Reshaping a minibinder against a Marinobacter heme-binding protein

The starting design was a 76-residue helical minibinder, resting its second and third helices against a heme-binding protein from Marinobacter. All structures and binding effects here were predicted, and none was measured in an experiment.

Target: MGSVRMQKFYRTTLAMTENATLQLLDLAVSNAQEAGFEAAIAIVDRSGTLQAFVRMQGAFLVSSELAQKKAITAVGMSAETIELEALLESAEPRVRDGLTKTADFTLVGGGVPLYINEVLVGGVGVSGGSEEQDQYCAKAVADRCEKLSSL

Starting binder: SFEASMARALAGMTPEARREFKMLLRFYDFFGGRAGPYFIEKLKKIYREIEDPEAKRNFIAVARYKKMTQLIRELQ

Computed backbone of the complex, before any changes:
């Protein structure tokens, strides 16, 4: 039966609930506060649709758009945005150029894909601190997200 | 077969390593079967973290199927 393909017109998958996305958002805010910076944080679903967003008081206005681009890029590429420049070095120049010119695409660190039970469920983007601070906070969100199935 | 080797290699990985391995293989195929130094180093890290000798052998089998010649040379 290993090679028999079932003919279906639908499939089931996992998606984050509002409770999940709000808890993750709160964690990101707490982590930014503890690290001493102010951020915009965006959480998008598997399709890149915004599910939760906050701009902390004092975060740069441009961080709102950048946080969303980071989240969309992370889920869209199934990769952390901070690693994309190095990963893209193997691509043909036209492929790399085409990807970097796509709307809502960024190589700036702070975007991380979100998984539950090894299923890609979305992305998180953090913007407002240093690239390393943004990345750290986004990774913490992703780590918490993976643990939600255990709760 | 490739599917069997893939399944056995994955069985020797953590959940985090499995998703990273799958992502790297997808990028490798997407980029036309090319692996730069960054790809090779990440794959070597995954290989070194596998403890099960059977999973290590099947990792190599997957790499051979994908014709990752440089990676195979660096693991031997």
């Amino acid at each position: 039966m290993g090679s028999v393909r079932m003919q279906k017109f639908y499939r089931t998958t996992l998606a984050m609930t509002e409770n999940a996305t709000l808890q993750l958002l709160d964690l990101a805010v707490s982590n930014a506060q503890e690290a001493g910076f102010e951020a915009a944080i965006a959480i998008v679903d598997r399709s890149g649709t915004l599910q939760a967003f906050v701009r902390m008081q004092g975060a740069f206005l441009v961080s709102s758009e950048l946080a969303q681009k980071k989240a969309i890029t992370a889920v869209g590429m199934s990769a952390e945005t901070i690693e994309l420049e190095a990963l893209l070095e193997s691509a043909e120049p036209r492929v790399r150029d085409g990807l970097t010119k796509t709307a809502d695409f960024t190589l700036v660190g702070g975007g991380v894909p979100l998984y539950i039970n090894e299923v890609l469920v979305g992305g998180v983007g953090v913007s407002g601190g240093s690239e390393e601070q943004d990345q750290y906070c986004a990774k913490a969100v992703a780590d918490r997200c993976e643990k939600l199935s255990s709760l | 077969s490739f599917e069997a080797s893939m399944a056995r290699a994955l069985a020797g990985m953590t959940p985090e390593a499995r998703r990273e391995f799958k992502m790297l293989l997808r990028f490798y195929d997407f980029f036309g079967g090319r692996a730069g130094p960054y790809f090779i180093e990440k794959l070597k890290k995954i290989y070194r973290e596998i403890e099960d000798p059977e999973a290590k052998r099947n990792f190599i089998a997957v790499a051979r199927y994908k014709k990752m010649t440089q990676l195979i040379r660096e693991l031997q």

At the center, the binder's F27, F30, F31, Y38 and F39 covered a largely hydrophobic stretch of the target that included M77, L84, L87, L88 and V95. Around them, the binder's R18, R19, R34 and K42 formed salt bridges with the target's E118, E146, E92 and E83, respectively. Each step below made replacements in the binder and was compared with the baseline, the best design up to that point.

Step 1. The modeled complex suggested that F31->V left binding unchanged. In helix 2, the phenylalanine had lain against the target's L87, L88 and A91, whereas valine reached only A91. The binder's F27 picked up L88, which may have compensated. The baseline stayed.

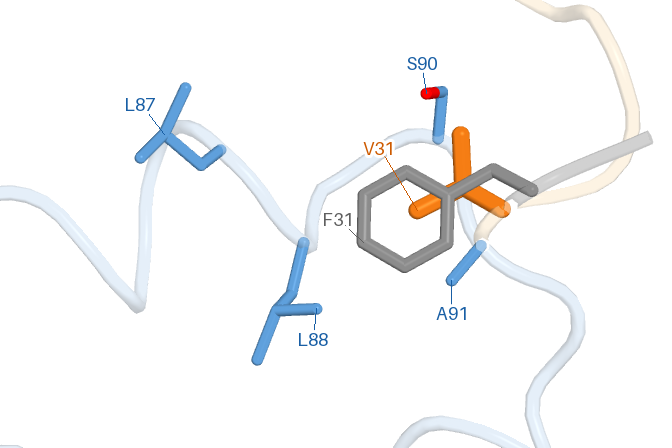
F31->V beside the target's L87, L88, S90 and A91, with the old side chain gray, the new one orange and target residues blue. The close-ups each come from a single predicted structure, whose polar contacts are dashed; only those that persist from model to model count as bonds in the text.

Step 2. With K42->N introduced, predicted affinity held steady. The short, neutral asparagine lost lysine's salt bridge from helix 3 to the target's E83, so that bridge appeared dispensable. The baseline was unchanged.

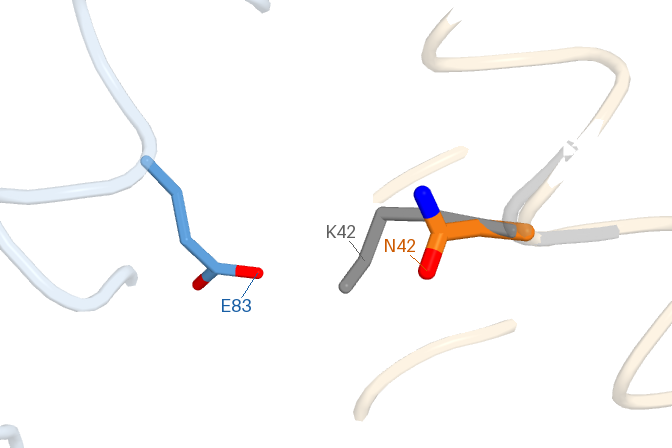
K42->N near the target's E83.

Step 3. For this binder, P15->D + R34->Y + K42->Y greatly hindered predicted binding and was dropped. No reliable placement emerged, so the new contacts were unknown. The changes removed the positive charges facing the target's E92 and E83 and put an acid where proline had met its E118. A poorer match to this acidic surface was a plausible cause.

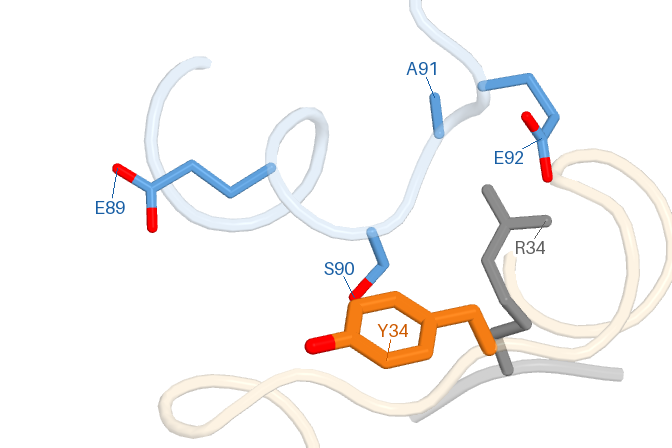
R34->Y with the target's E89, S90, A91 and E92.

Step 4. As for F27->L, the model had it binding much like the baseline, which stayed. The central ring had covered the target's M77, A79, L84 and L87, while leucine only grazed M77 and L87. The binder's F31 reached M77, and its R34 lost the bridge to E92. The contacts did not explain why so much could be lost so cheaply.

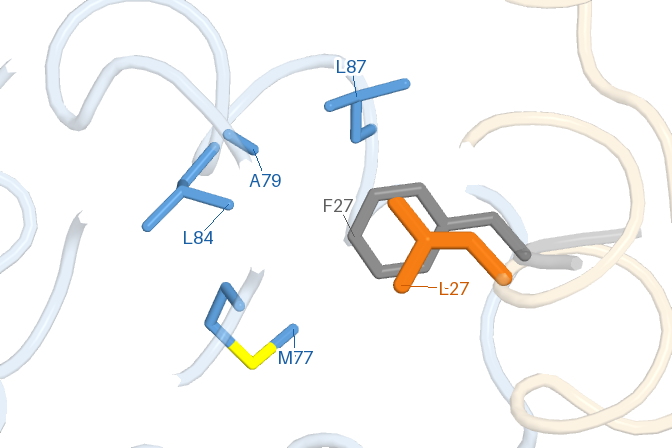
F27->L among the target's M77, A79, L84 and L87.

Step 5. Next came R18->Q + F31->L + R34->K, predicted to be on par with the baseline and not kept. Glutamine gave up the bridge to the target's E118, but the binder's R19 took it over. Leucine retained the target's L88 and A91 without L87, and lysine, still positive, preserved the bridge to E92.

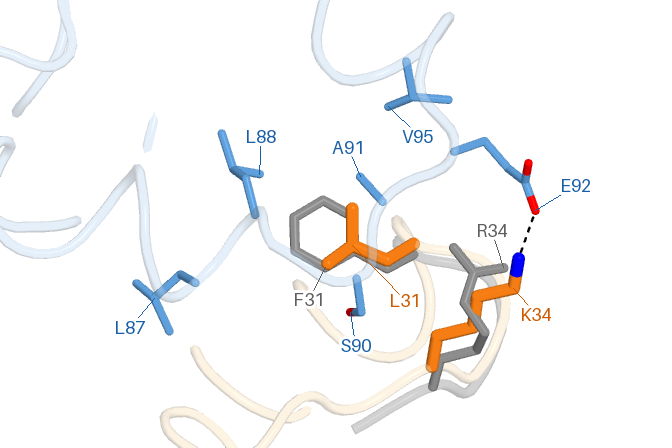
F31->L + R34->K with the target's L87, L88, S90, A91, E92 and V95.

Step 6. For R34->T + G36->H + Y38->K, the prediction in a word was worse, and the baseline stood. The binder could not be placed with confidence. Previously, R34 had engaged the target's S90 and E92, G36 had skimmed S90, and Y38 had hydrogen-bonded to E83 while lying on A86 and L87. Losing that ring or the loop's flexible glycine could have mattered, but neither was tested alone.

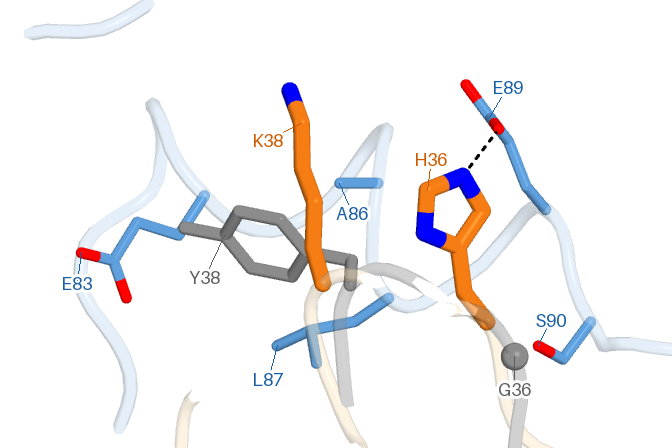
Y38->K + G36->H near the target's E83, A86, L87, E89 and S90.

Step 7. The modeled complex suggested that R34->H + F39->M + K67->G made no difference to binding, so the baseline remained. Histidine still rested on the target's S90 but lost the hydrogen bond and the E92 bridge. Methionine let go of the target's L87, and position 67 had no lasting contact either way. The E92 bridge therefore seemed optional.

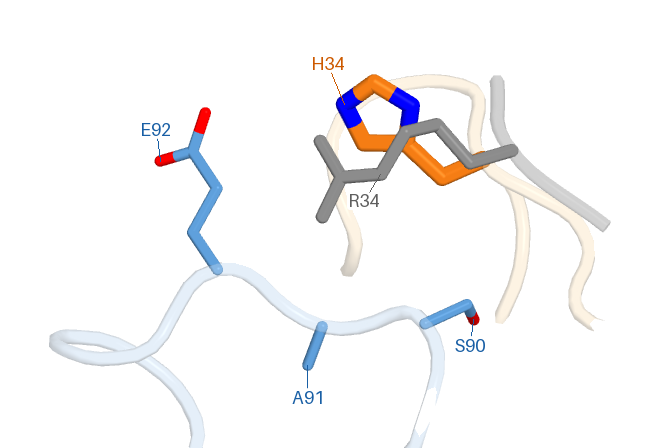
R34->H beside the target's S90, A91 and E92.

Step 8. With M23->T introduced, computed affinity stayed level, and the change was not kept. Methionine in helix 2 had only brushed the target's S78 and L87. Threonine settled against S78 while the binder's F39 left L87, apparently an even trade.

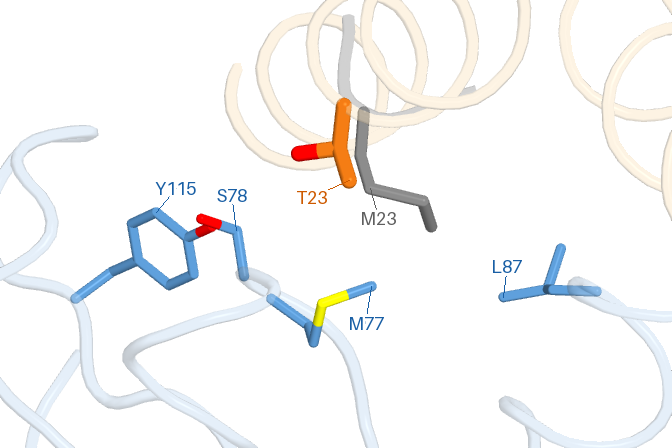
M23->T with the target's M77, S78, L87 and Y115.

Step 9. For this binder, P15->S was neutral for predicted binding. Serine kept proline's contact with the target's E118 and added a hydrogen bond to it, while the binder's F31 slipped off L87. A bond at this edge may have gained little over bonding to water. The baseline stayed.

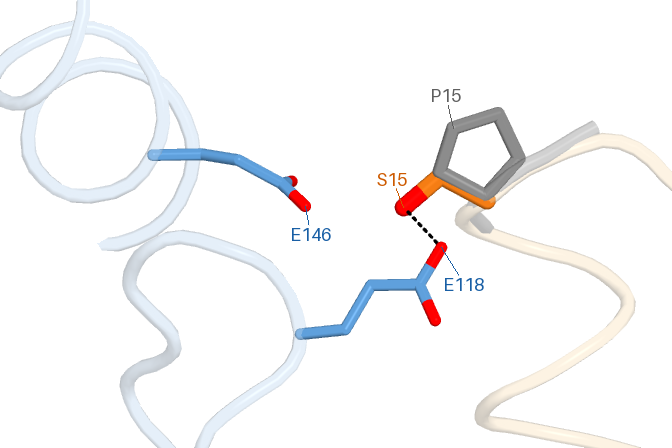
P15->S near the target's E118 and E146.

Step 10. As for R19->Q + F27->Y + K42->L, it was predicted to bind far more loosely and was discarded. The model found no dependable arrangement. The replacements removed the charges paired with the target's E146 and E83, and added a hydroxyl to the ring that had sat among its M77, A79, L84 and L87. Burying that polar group could have been costly, though the combination hid the cause.

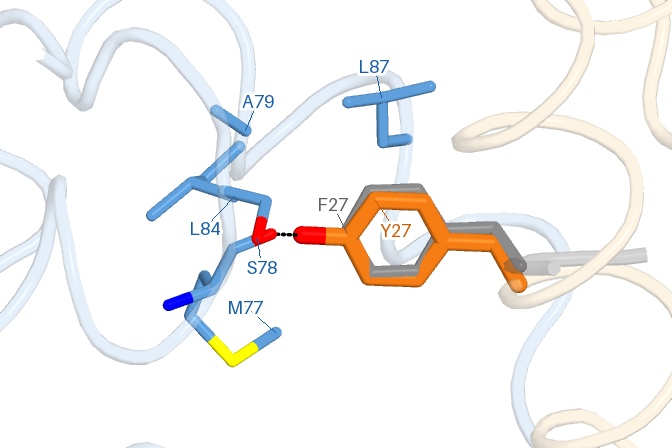
F27->Y with the target's M77, S78, A79, L84 and L87.

Step 11. Next came F30->L + F31->N + R34->K, predicted to bind more tightly, and it became the baseline. Leucine kept the target's V95 but released L99. Asparagine traded the ring's hydrophobic packing for hydrogen bonds to the backbone of the target's L87 and A91, nestling against S90 and A91. Lysine retained arginine's links to S90 and E92. Meanwhile, the binder's M23 gained the target's A79 and its F27 gained L88. An amide suits exposed backbone at a helix end, which might explain why this set helped when designs with valine or leucine at 31 had not. Still, asparagine was never isolated.

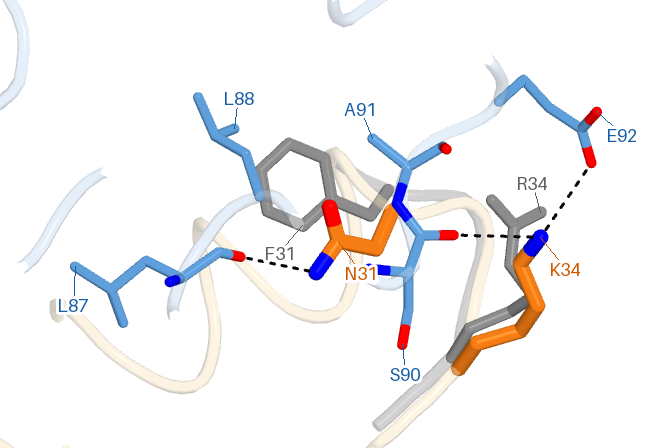
F31->N + R34->K with the target's L87, L88, S90, A91 and E92.

Step 12. For L24->F + L30->V + K34->L, the one-word prediction was worse, and the baseline stood. Phenylalanine made fuller contact with the target's L87, but the shorter valine barely reached V95, and leucine at 34 lost the polar links to S90 and E92. The binder's K42 also lost E83, while its R26 bonded to the backbone of M77. The gains apparently could not offset these combined losses.

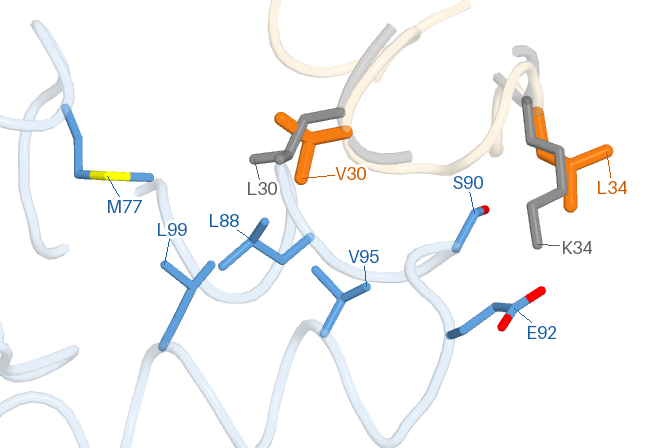
L30->V + K34->L with the target's M77, L88, S90, E92, V95 and L99.

Step 13. The modeled complex suggested that F2->M + R19->M + R26->K tightened binding, and all were carried forward. Position 2 had no lasting target contact, and position 26 grazed the target's S78 before and after. The visible change was at 19, where methionine surrendered the bridge to the target's E146, kept Y115 and added packing against E118. A flexible nonpolar chain plausibly suited that aromatic neighbor, though the credit belonged to the whole set.

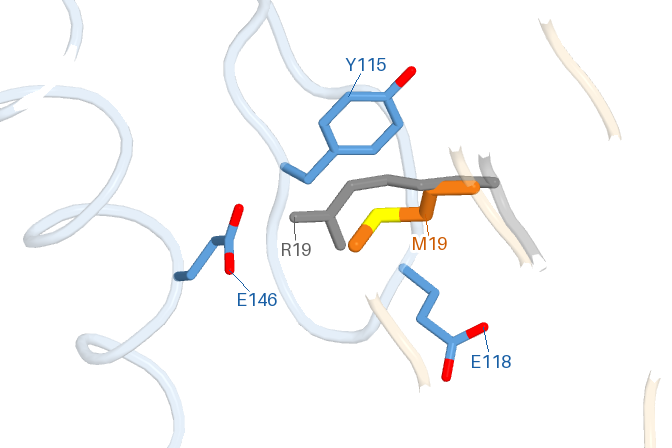
R19->M with the target's Y115, E118 and E146.

Step 14. With F39->M introduced, predicted affinity rose, giving a new baseline. The phenylalanine in helix 3 had by now lost steady contact with the target, and methionine just touched L87. So light a contact hardly explained the gain. The same replacement had been part of the neutral step 7, so its value may have depended on the surrounding residues.

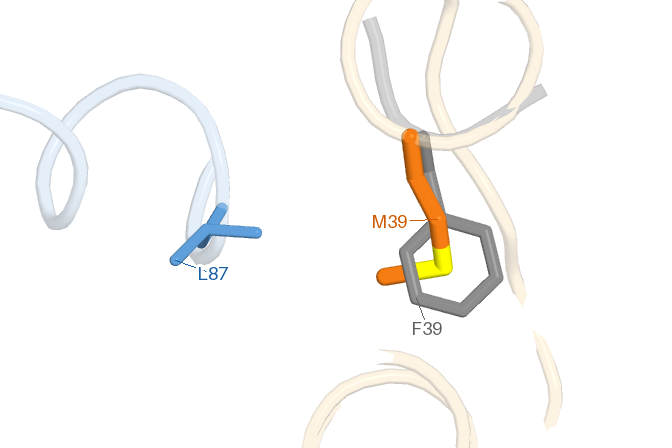
F39->M beside the target's L87.

Step 15. For this binder, S5->A + E16->Q + D52->S was predicted to be binding-neutral and was not kept. Glutamine turned a like-charge encounter with the target's E146 into a hydrogen bond, while positions 5 and 52 stayed out of contact. The improved pairing brought no evident gain, perhaps because it lay at the rim.

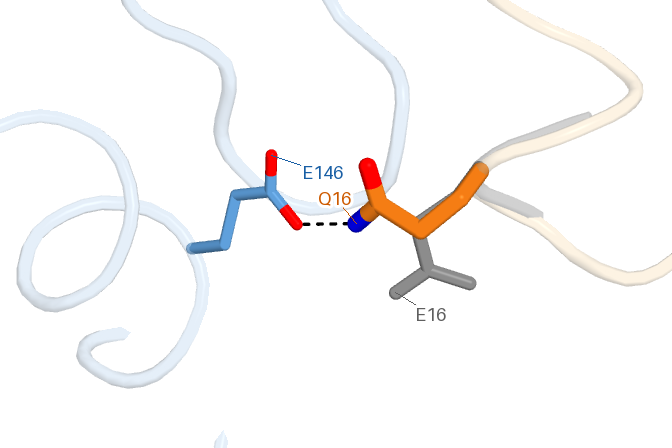
E16->Q near the target's E146.

Step 16. As for P15->A + E16->Y + R18->L, it was expected to bind more loosely, and the baseline stayed. Alanine still met the target's E118, but neither tyrosine nor leucine found a lasting contact. The bridge to E118 vanished, and the binder's M23 left A79. Unlike in step 5, no arginine remained at 19 to take over the bridge, which may have outweighed relief from the repulsion near E146.

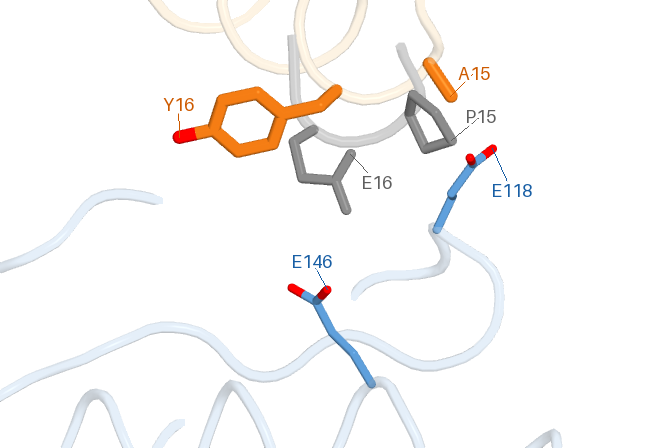
E16->Y + P15->A with the target's E118 and E146.

The best design was the one from step 14, carrying F2->M + R19->M + R26->K + F30->L + F31->N + R34->K + F39->M. It had a confidently modeled interface and was predicted to bind far better than the start.

Final binder: SMEASMARALAGMTPEARMEFKMLLKFYDLNGGKAGPYMIEKLKKIYREIEDPEAKRNFIAVARYKKMTQLIRELQ

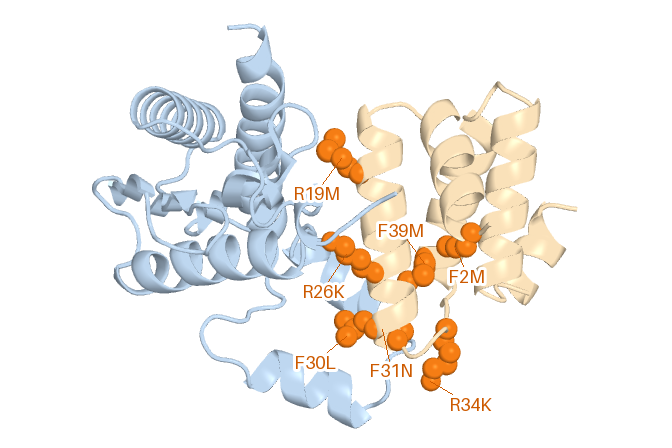
The final complex, with the target pale blue, the binder pale orange and the side chains that differ from the start as orange spheres.

For this target, the predictions favored a hydrophobic center with polar partners around it. On the binder, that meant F27 over the target's M77, A79, L84, L87 and L88, although leucine was tolerated, supported by M23, L30 and a flexible M39. Y38 supplied both a ring for the target's L87 and a hydroxyl for E83. Where the target's helix ended, the favored combination had a small amide at 31 to bond with backbone, lysine at 34 for S90 and E92, and glycine at 36. At the other end, it had methionine at 19 against the target's Y115 and arginine at 18 facing E118.

The predictions argued against removing several positive charges from opposite the target's glutamates, even though individual bridges were expendable. They also urged caution with tyrosine at 27, hydrophobic residues at 34 and replacing G36 or Y38, all seen only in unfavorable combinations. Extra hydrogen bonds at rim positions 15 and 16 brought no predicted benefit.